Designing a nanobody against a Txe/YoeB family toxin

How does a binder cover a surface where greasy side chains lie among charged ones? Burying leucine and valine is usually favorable, but taking water away from a nearby arginine or glutamate has a cost unless a polar partner replaces it. This site on a Txe/YoeB family addiction module toxin from Actinomycetes poses that problem across its strands and tyrosine-bearing loops.

Target sequence: MRVSFTTAGWEDYRCWQSEDRAVLRRVNRVIDDICRDDPFTGIGKPERLRYGVDAWSRRIDGEHRLVYRVEGESLLILQARYHY

Starting nanobody: QVQLQESGGGLVQAGGSLRLSCAASGGTFSRYDMGWFRQAPGKEREFVAASDRSGGSTYYADSVRGRFTISRDNAKNTVYLEMNSLKPEDTAVYYCAAGRLIYYNGLVGYVVAFWGQGTQVTVSS

In silico complex, binder last:
């Protein structure tokens, strides 16, 4: 599966690289799990968003969520960090 | 972490009104986009309304637009749902949510971080 990021998703991912490597490892584990077999079951309590954007979320750590879409063989990361 | 407690539910006749409140504690309330969801028996929990952290942008499910109003008071750490012209179809457990609005391709989504405990609203015919 091809992994891609929106600009916002990429900025979130990069923030973890400098701010908290343990959280980054968790993000990577969640992404790997999405790509392994069924993108909609697995770790992090996969949930479909119930409003608007056709997307799914998985728990990363605390209140942080990975928000993603699956389009054929492509995974698009929309968000990887809770922004205040 | 934030804890959310709803209140104001109850029994009301069709055409009536109710105001739900959701008090938040244990966190920085003003940093969350707040929302309301509902779940009728045997159905999935569905979106009702959301307010961005400032209160300046609000979003509603089509089924409640024009009848329900979400508002927030950041000084009191409270979000409200004023429900007017209630219908039997509005019968559900109503849940407060703290989370974040997201935007993609001109669409708005809502990602929940924390759920409230729920309050029952029953609209009799």
């Amino acid at each position: 599966m091809r992994v891609s990021f929106t600009t916002a998703g990429w900025e979130d991912y990069r923030c973890w690289q400098s701010e908290d490597r343990a959280v980054l490892r968790r993000v990577n584990r969640v992404i790997d799990d999405i790509c392994r077999d069924d993108p909609f079951t697995g770790i992090g309590k996969p949930e479909r968003l119930r409003y608007g954007v056709d997307a799914w979320s998985r728990r990363i750590d605390g209140e942080h969520r990975l928000v993603y879409r699956v389009e054929g063989e492509s995974l698009l990361i929309l968000q990887a960090r809770y922004h205040y | 972490q934030v804890q959310l407690q709803e209140s104001g539910g109850g029994l009301v006749q069709a055409g009536g009104s109710l105001r739900l409140s959701c008090a938040a504690s244990g966190g920085t309330f003003s940093r969350y986009d707040m929302g309301w969801f509902r779940q009728a028996p045997g159905k999935e929990r569905e979106f009702v309304a959301a307010s961005d952290r400032s209160g300046g942008s609000t979003y509603y499910a089509d089924s409640v637009r024009g009848r329900f109003t979400i508002s927030r008071d950041n000084a009191k750490n409270t979000v409200y749902l004023e429900m007017n012209s209630l219908k039997p179809e509005d019968t559900a457990v109503y849940y407060c949510a703290a989370g974040r609005l997201i935007y993609y391709n001109g669409l708005v989504g809502y990602v929940v971080a924390f759920w409230g405990q729920g309050t029952q609203v029953t609209v009799s015919s």

Nothing here is measured experimentally: structures are computed, and each effect is judged by how a model rates the interface. Numbering is sequential along each chain and follows no antibody scheme. Each variant is made from, and compared with, the working design, the best so far.

1. What follows from Y59F in the binder's CDR2 together with Y104Q in its CDR3? Prediction: The variant ranks worse and is set aside. In the working design, Tyr59 rests against target Tyr51, while Tyr104 lies across target Thr6, Val53, Arg69, Leu76 and Leu78. The variant cannot be placed reliably, so its contacts are unknown. Taking an aromatic ring off that largely nonpolar patch seems costlier than removing a hydroxyl, but neither mutation is tested alone.

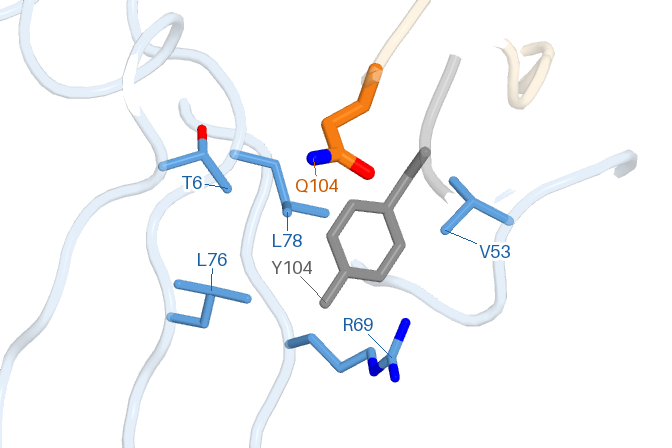
Y104Q, with the old side chain in gray, the new one in orange, and target Thr6, Val53, Arg69, Leu76 and Leu78 in blue. Dashes in these pictures mark polar contacts in a single prediction; only those that persist from model to model count as bonds in the text.

2. How do the lysines introduced by R53K in CDR2 and Y110K in CDR3 fare? Prediction: They are predicted to destabilize the complex greatly, and both are dropped. Beforehand, binder Arg53 leans on target Tyr84, and binder Tyr110 grazes target Leu49 and Tyr51. No trustworthy pose emerges afterward. Lysine lacks the flat surfaces of arginine and tyrosine, and at position 110 it may bring charge into nonpolar surroundings.

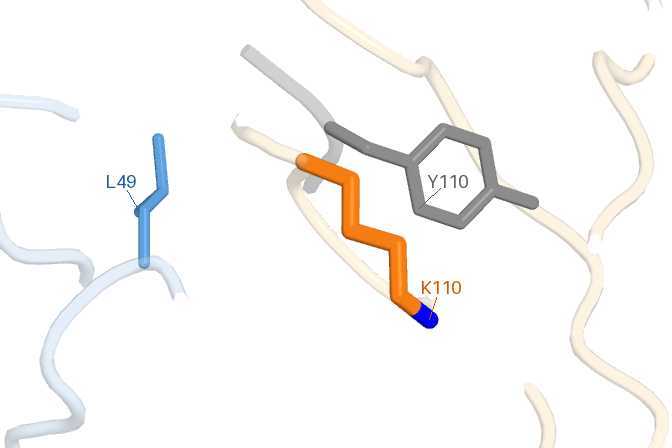
Y110K near target Leu49, with the variant laid onto the earlier design's pose.

3. What happens when CDR3 receives L107Q and Y110F? Prediction: The predicted effect is positive, and this becomes the working design. Binder Gln107 sits against target Val53, which leucine only brushed, and binder Phe110 keeps a light touch on target Tyr51. Binder Ile102 gains contact with target Val67 and Leu78, although the backbone hydrogen bond from binder Gly99 to target Tyr82 disappears. Closer nonpolar packing may explain the gain, which belongs to the pair.

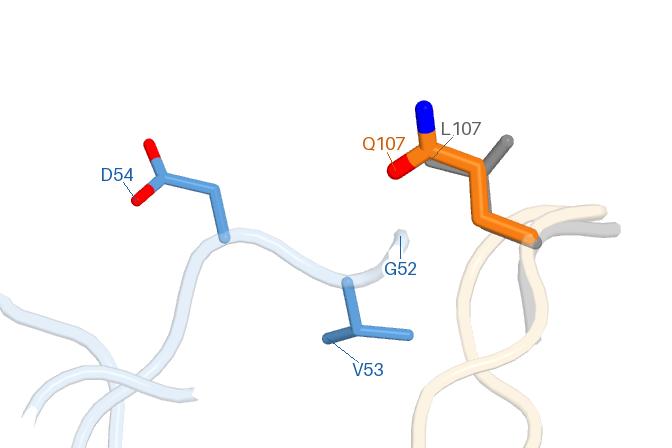
L107Q beside target Gly52, Val53 and Asp54.

4. What is the effect of F110D and A113G, both in CDR3? Prediction: The variant ranks far worse and is discarded. The working design has Phe110 at the edge of target Tyr51 and the Ala113 backbone hydrogen-bonded to target Arg65. With no dependable pose for the variant, any explanation is tentative. Aspartate may be costly to bury where a ring sat, and glycine may loosen the loop.

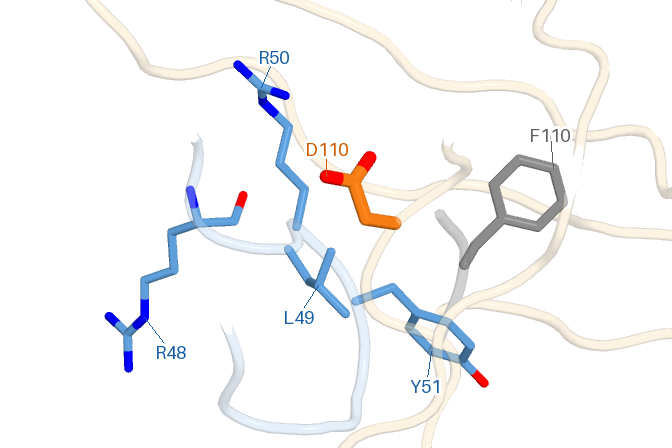
F110D with target Arg48, Leu49, Arg50 and Tyr51, the variant superimposed on the earlier pose.

5. Suppose Y32I in CDR1 accompanies A113D in CDR3: what changes? Prediction: The ranking is about the same, so neither is kept. Binder Asp113 forms a salt bridge with target Arg65 in place of the backbone hydrogen bond, but binder Ile32 scarcely reaches target Tyr82, where tyrosine packed. Binder Arg53 leaves target Tyr84, and binder Arg100 moves close to the like charge of target Arg65. These costs may offset the salt bridge.

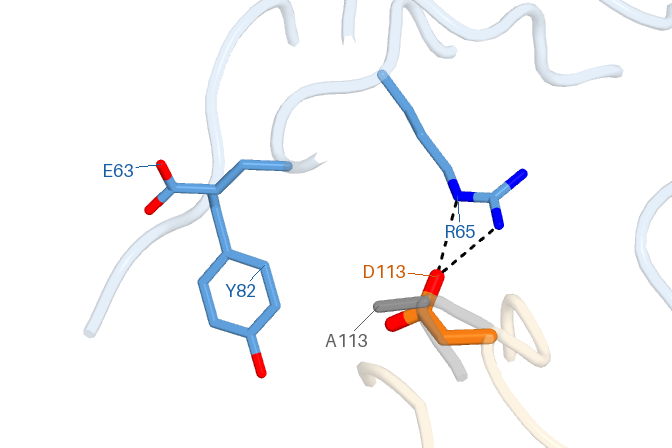
A113D with target Glu63, Arg65 and Tyr82.

6. How does the complex respond to G99N and V111D in CDR3? Prediction: The predicted effect is roughly neutral, and the working design stands. Binder Val111 packs against target Leu49, Arg65 and Val67. Aspartate keeps the leucine contact, hydrogen-bonds to target Ser57 and pairs with the arginine's charge. Binder Asn99, like glycine, only skims the target. The polar gains may be balanced by lost packing, including that of binder Ile102 on target Leu78.

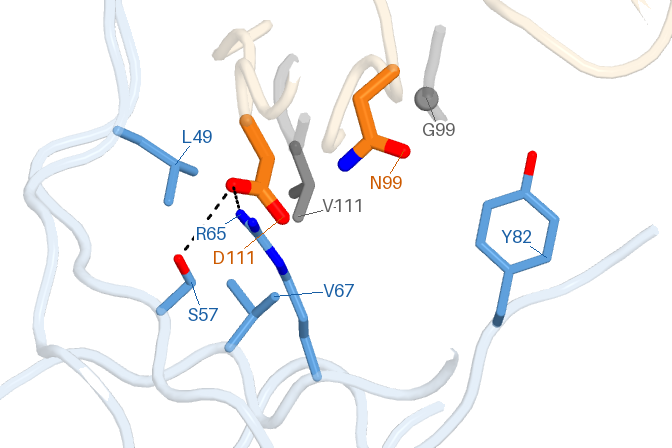
V111D and G99N among target Leu49, Ser57, Arg65, Val67 and Tyr82.

7. What if A113D is paired with R100Q, also in CDR3? Prediction: This pair is predicted to stabilize the complex and is carried forward. The pose shifts, and binder Asp113 forms salt bridges with target Arg59 and Arg65. Binder Gln100 gives up arginine's contacts with target Gln79 and the Arg81 backbone, stays against target Tyr82, and hydrogen-bonds to target Arg65. The backbones of binder Phe110 and target Arg50 also bond. A less positive loop plausibly suits these arginines, though neither mutation is isolated.

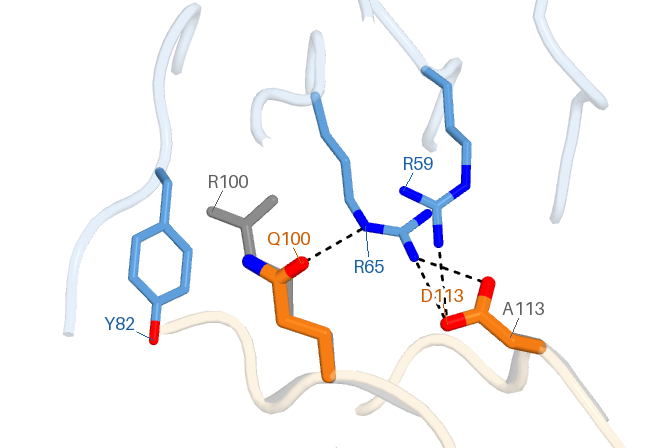
R100Q and A113D with target Arg59, Arg65 and Tyr82, the old binder laid onto the new pose.

8. What comes of enlarging side chains with M34Y in CDR1 and V112F in CDR3? Prediction: The predicted effect is strongly negative, and neither is retained. Binder Phe112 lies against target Arg50, whereas valine only grazed target Glu47 and Arg50. Binder residue 34 has no lasting target contact in either form, yet binder Tyr59 loses target Tyr51. A bulky Tyr34 might disturb the nanobody's own packing.

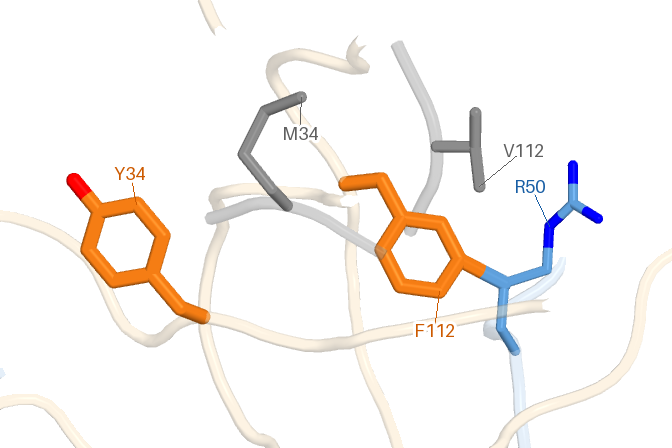
V112F and M34Y, shown with target Arg50.

9. How does V112F fare alongside N105R in CDR3? Prediction: It ranks far worse, leaving the working design unchanged. Binder Phe112 again settles on target Arg50, binder Tyr104 regains target Val53, and neither asparagine nor arginine at binder position 105 engages the target steadily. These contacts do not explain the drop.

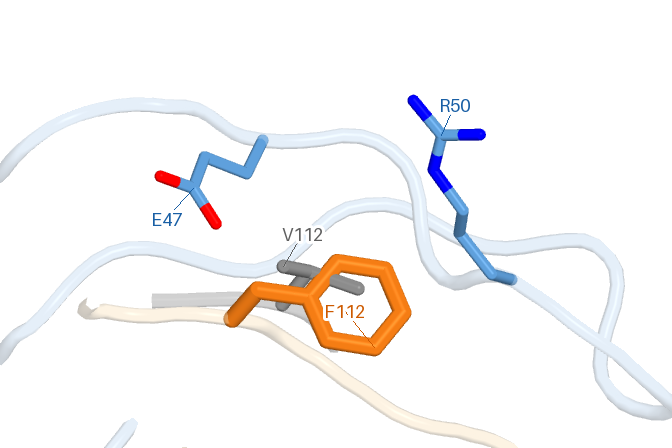
V112F near target Glu47 and Arg50.

10. What does M34Y do in combination with L101Q in CDR3? Prediction: The combination is predicted to destabilize the complex markedly and is rejected. Neither position holds a target contact before or after, so the effect is probably indirect. Binder Tyr59 loses target Tyr51, and the binder's Tyr103 backbone releases target Gln79. Binder Gln100 switches its hydrogen bond from target Arg65 to the backbone of target His83.

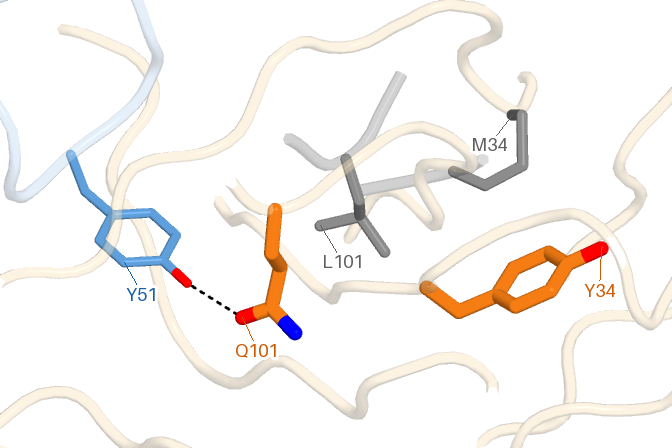
L101Q and M34Y, shown with target Tyr51.

11. Where does a variant with D52S in CDR2 and V112F rank? Prediction: It ranks far worse and is not adopted. Binder Asp52 hydrogen-bonds to target Tyr84, a link that the shorter serine does not make. Binder Phe112 now merely brushes target Glu47, and binder Tyr59 parts from target Tyr51. The variant appears to surrender contacts without seating its new ring.

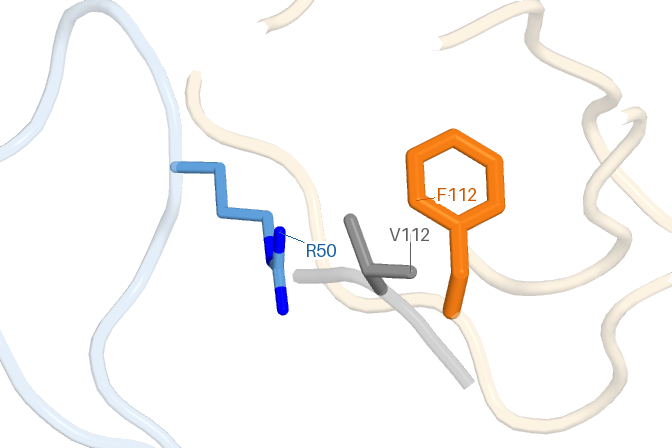
V112F, drawn with target Arg50.

12. What results from putting L101Q and N105R together in CDR3? Prediction: The predicted effect is large and negative, so the working design stays. Neither the old nor the new side chains touch the target consistently, and no contacts change elsewhere. The interface offers no explanation.

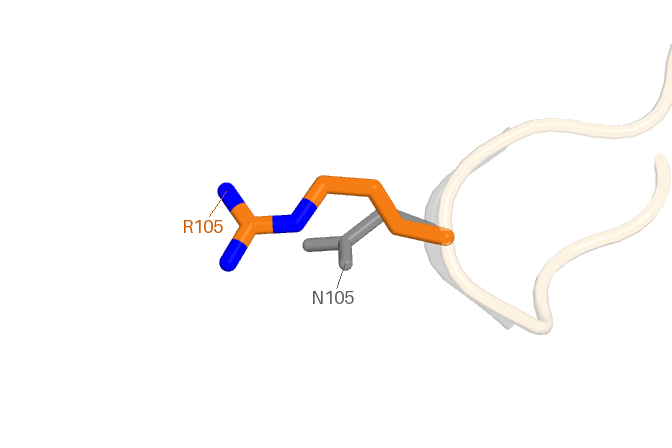
N105R, with no target residue close enough to draw.

13. What happens when Y103R joins V112F in CDR3? Prediction: The variant ranks better and becomes the working design. Binder Phe112 packs against target Arg50, which valine hardly reached, while binder Arg103 loses tyrosine's backbone hydrogen bond to target Gln79. Binder Gln100 bonds to that glutamine, leaving target Arg65. Binder Arg31 gains target Tyr84, and binder Arg53 bonds to the target's His83 backbone. Because the same Phe112 packing occurs in much poorer variants, the wider rearrangement may be what matters.

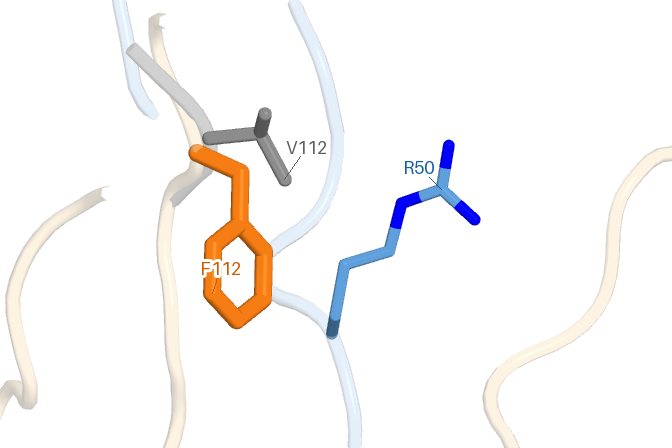
V112F beside target Arg50, with the old binder superimposed on the new pose.

14. How do D52S in CDR2 and L101Q in CDR3 affect this design? Prediction: They are predicted to leave stability about unchanged and are not carried forward. Binder Asp52 no longer has a steady bond to target Tyr84, which may be why serine is tolerated here. Binder position 101 has no regular target partner either way.

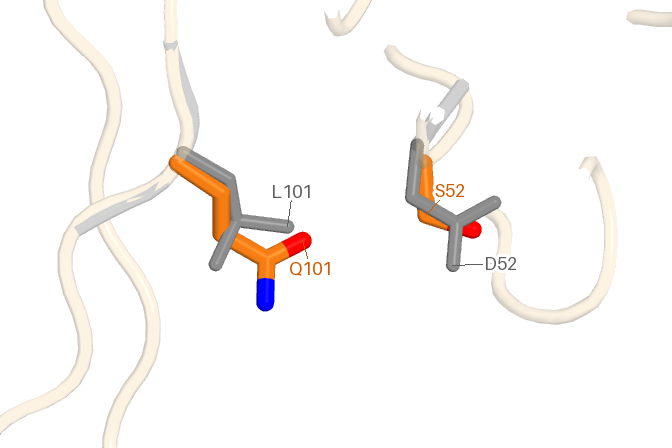
D52S and L101Q, with no target residue near enough to show.

15. What is expected from placing arginines in CDR3 through Q100R and Q107R? Prediction: They are predicted to destabilize the complex substantially, so both glutamines stay. Binder Arg100 exchanges glutamine's hydrogen bond to target Gln79 for one to the target's Glu63 backbone and approaches target Arg65. Binder Arg107, like glutamine, makes only glancing contact around target Val53. Binder Tyr104 also loses target Arg69 and Leu76. Charge repulsion and lost packing are plausible causes.

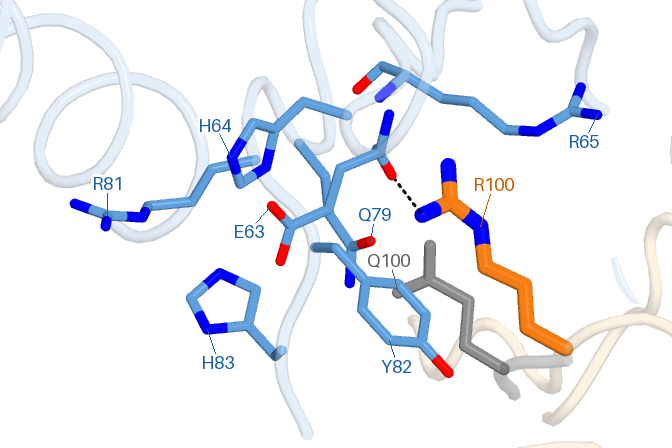
Q100R among target Glu63, His64, Arg65, Gln79, Arg81, Tyr82 and His83.

16. What do L101Q and N105R in CDR3 do to the present working design? Prediction: The predicted effect is positive, and both are kept. Neither position contacts the target steadily before or after, so contacts cannot account for the gain. The same pair ranks far worse in variant 12, whose background lacks only Y103R and V112F. Its effect therefore depends on the rest of CDR3, perhaps through loop shape.

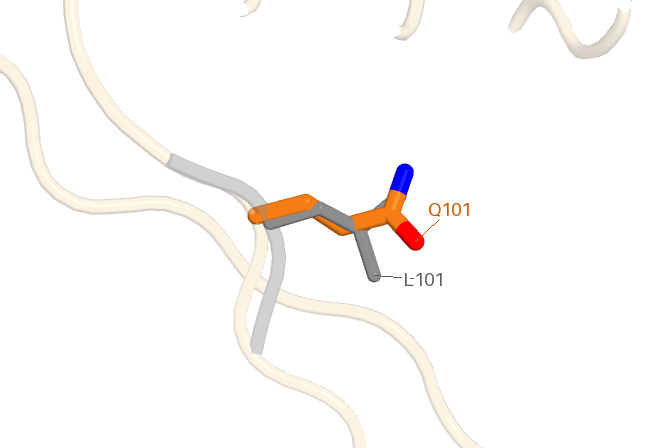
L101Q, with no target residue within drawing range.

17. How does CDR3 respond to the larger side chains of V108Y and V111I? Prediction: The variant ranks far worse and is dropped. The backbone hydrogen bond of binder residue 108 moves from target Gly52 to Val53, and binder Tyr104 loses its packing on that valine. Binder Ile111 keeps valine's contact with target Arg65 and adds target Leu49. Extra bulk may displace the loop, though either mutation could be responsible.

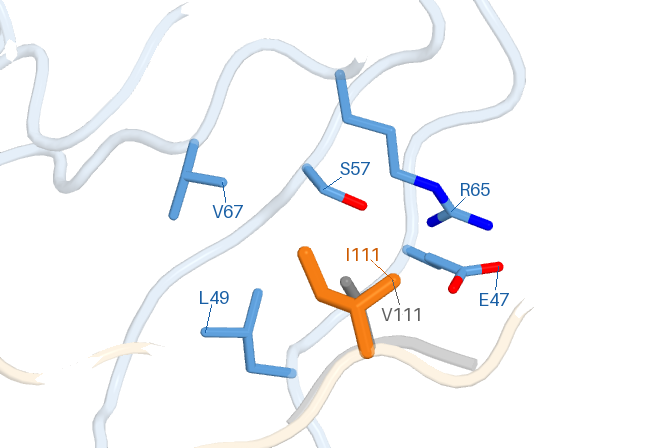
V111I with target Glu47, Leu49, Ser57, Arg65 and Val67.

The best design overall is variant 16, which carries R100Q, L101Q, Y103R, N105R, L107Q, Y110F, V112F and A113D. It ranks far better than the start, and its interface is predicted with confidence.

Final sequence: QVQLQESGGGLVQAGGSLRLSCAASGGTFSRYDMGWFRQAPGKEREFVAASDRSGGSTYYADSVRGRFTISRDNAKNTVYLEMNSLKPEDTAVYYCAAGQQIRYRGQVGFVFDFWGQGTQVTVSS

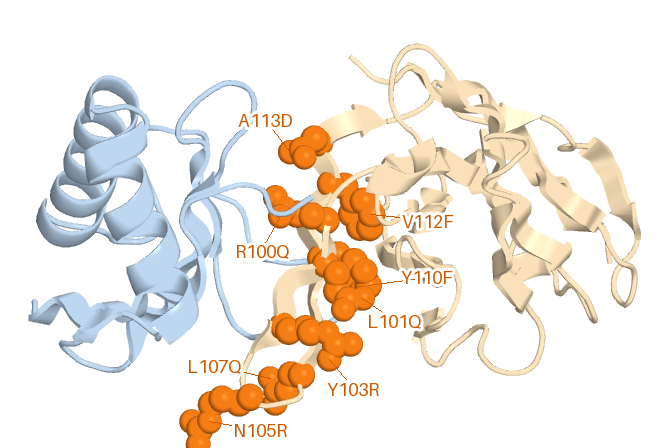
The final complex, with the target pale blue, the binder pale orange and side chains that differ from the start as orange spheres.

What does this target want? The predictions favor a CDR3 that covers the nonpolar patch, with aliphatic Ile102 on target Leu49 and Val67 and aromatic Tyr104 across target Val53, Arg69, Leu76 and Leu78. Around target Arg50 and Tyr51 they favor rings, supplied by binder Phe37, Phe47, Tyr59, Phe110 and Phe112, along with backbone hydrogen bonds from binder Val108 and Phe110. Near target Arg65, the favored binder combination is acidic Asp113, neutral polar Gln100 and compact Val111. Binder Arg31 and Arg53 hold the target's C-terminal residues.

The predictions argue against arginine at binder position 100 alongside Asp113, charge at 110, loss of the ring at 104, and added bulk at 34 or 108, although each warning rests on paired mutations. Binder Gln101, Arg105 and Phe112 are favored only in designs that also carry Arg103, so they are best judged as parts of one loop.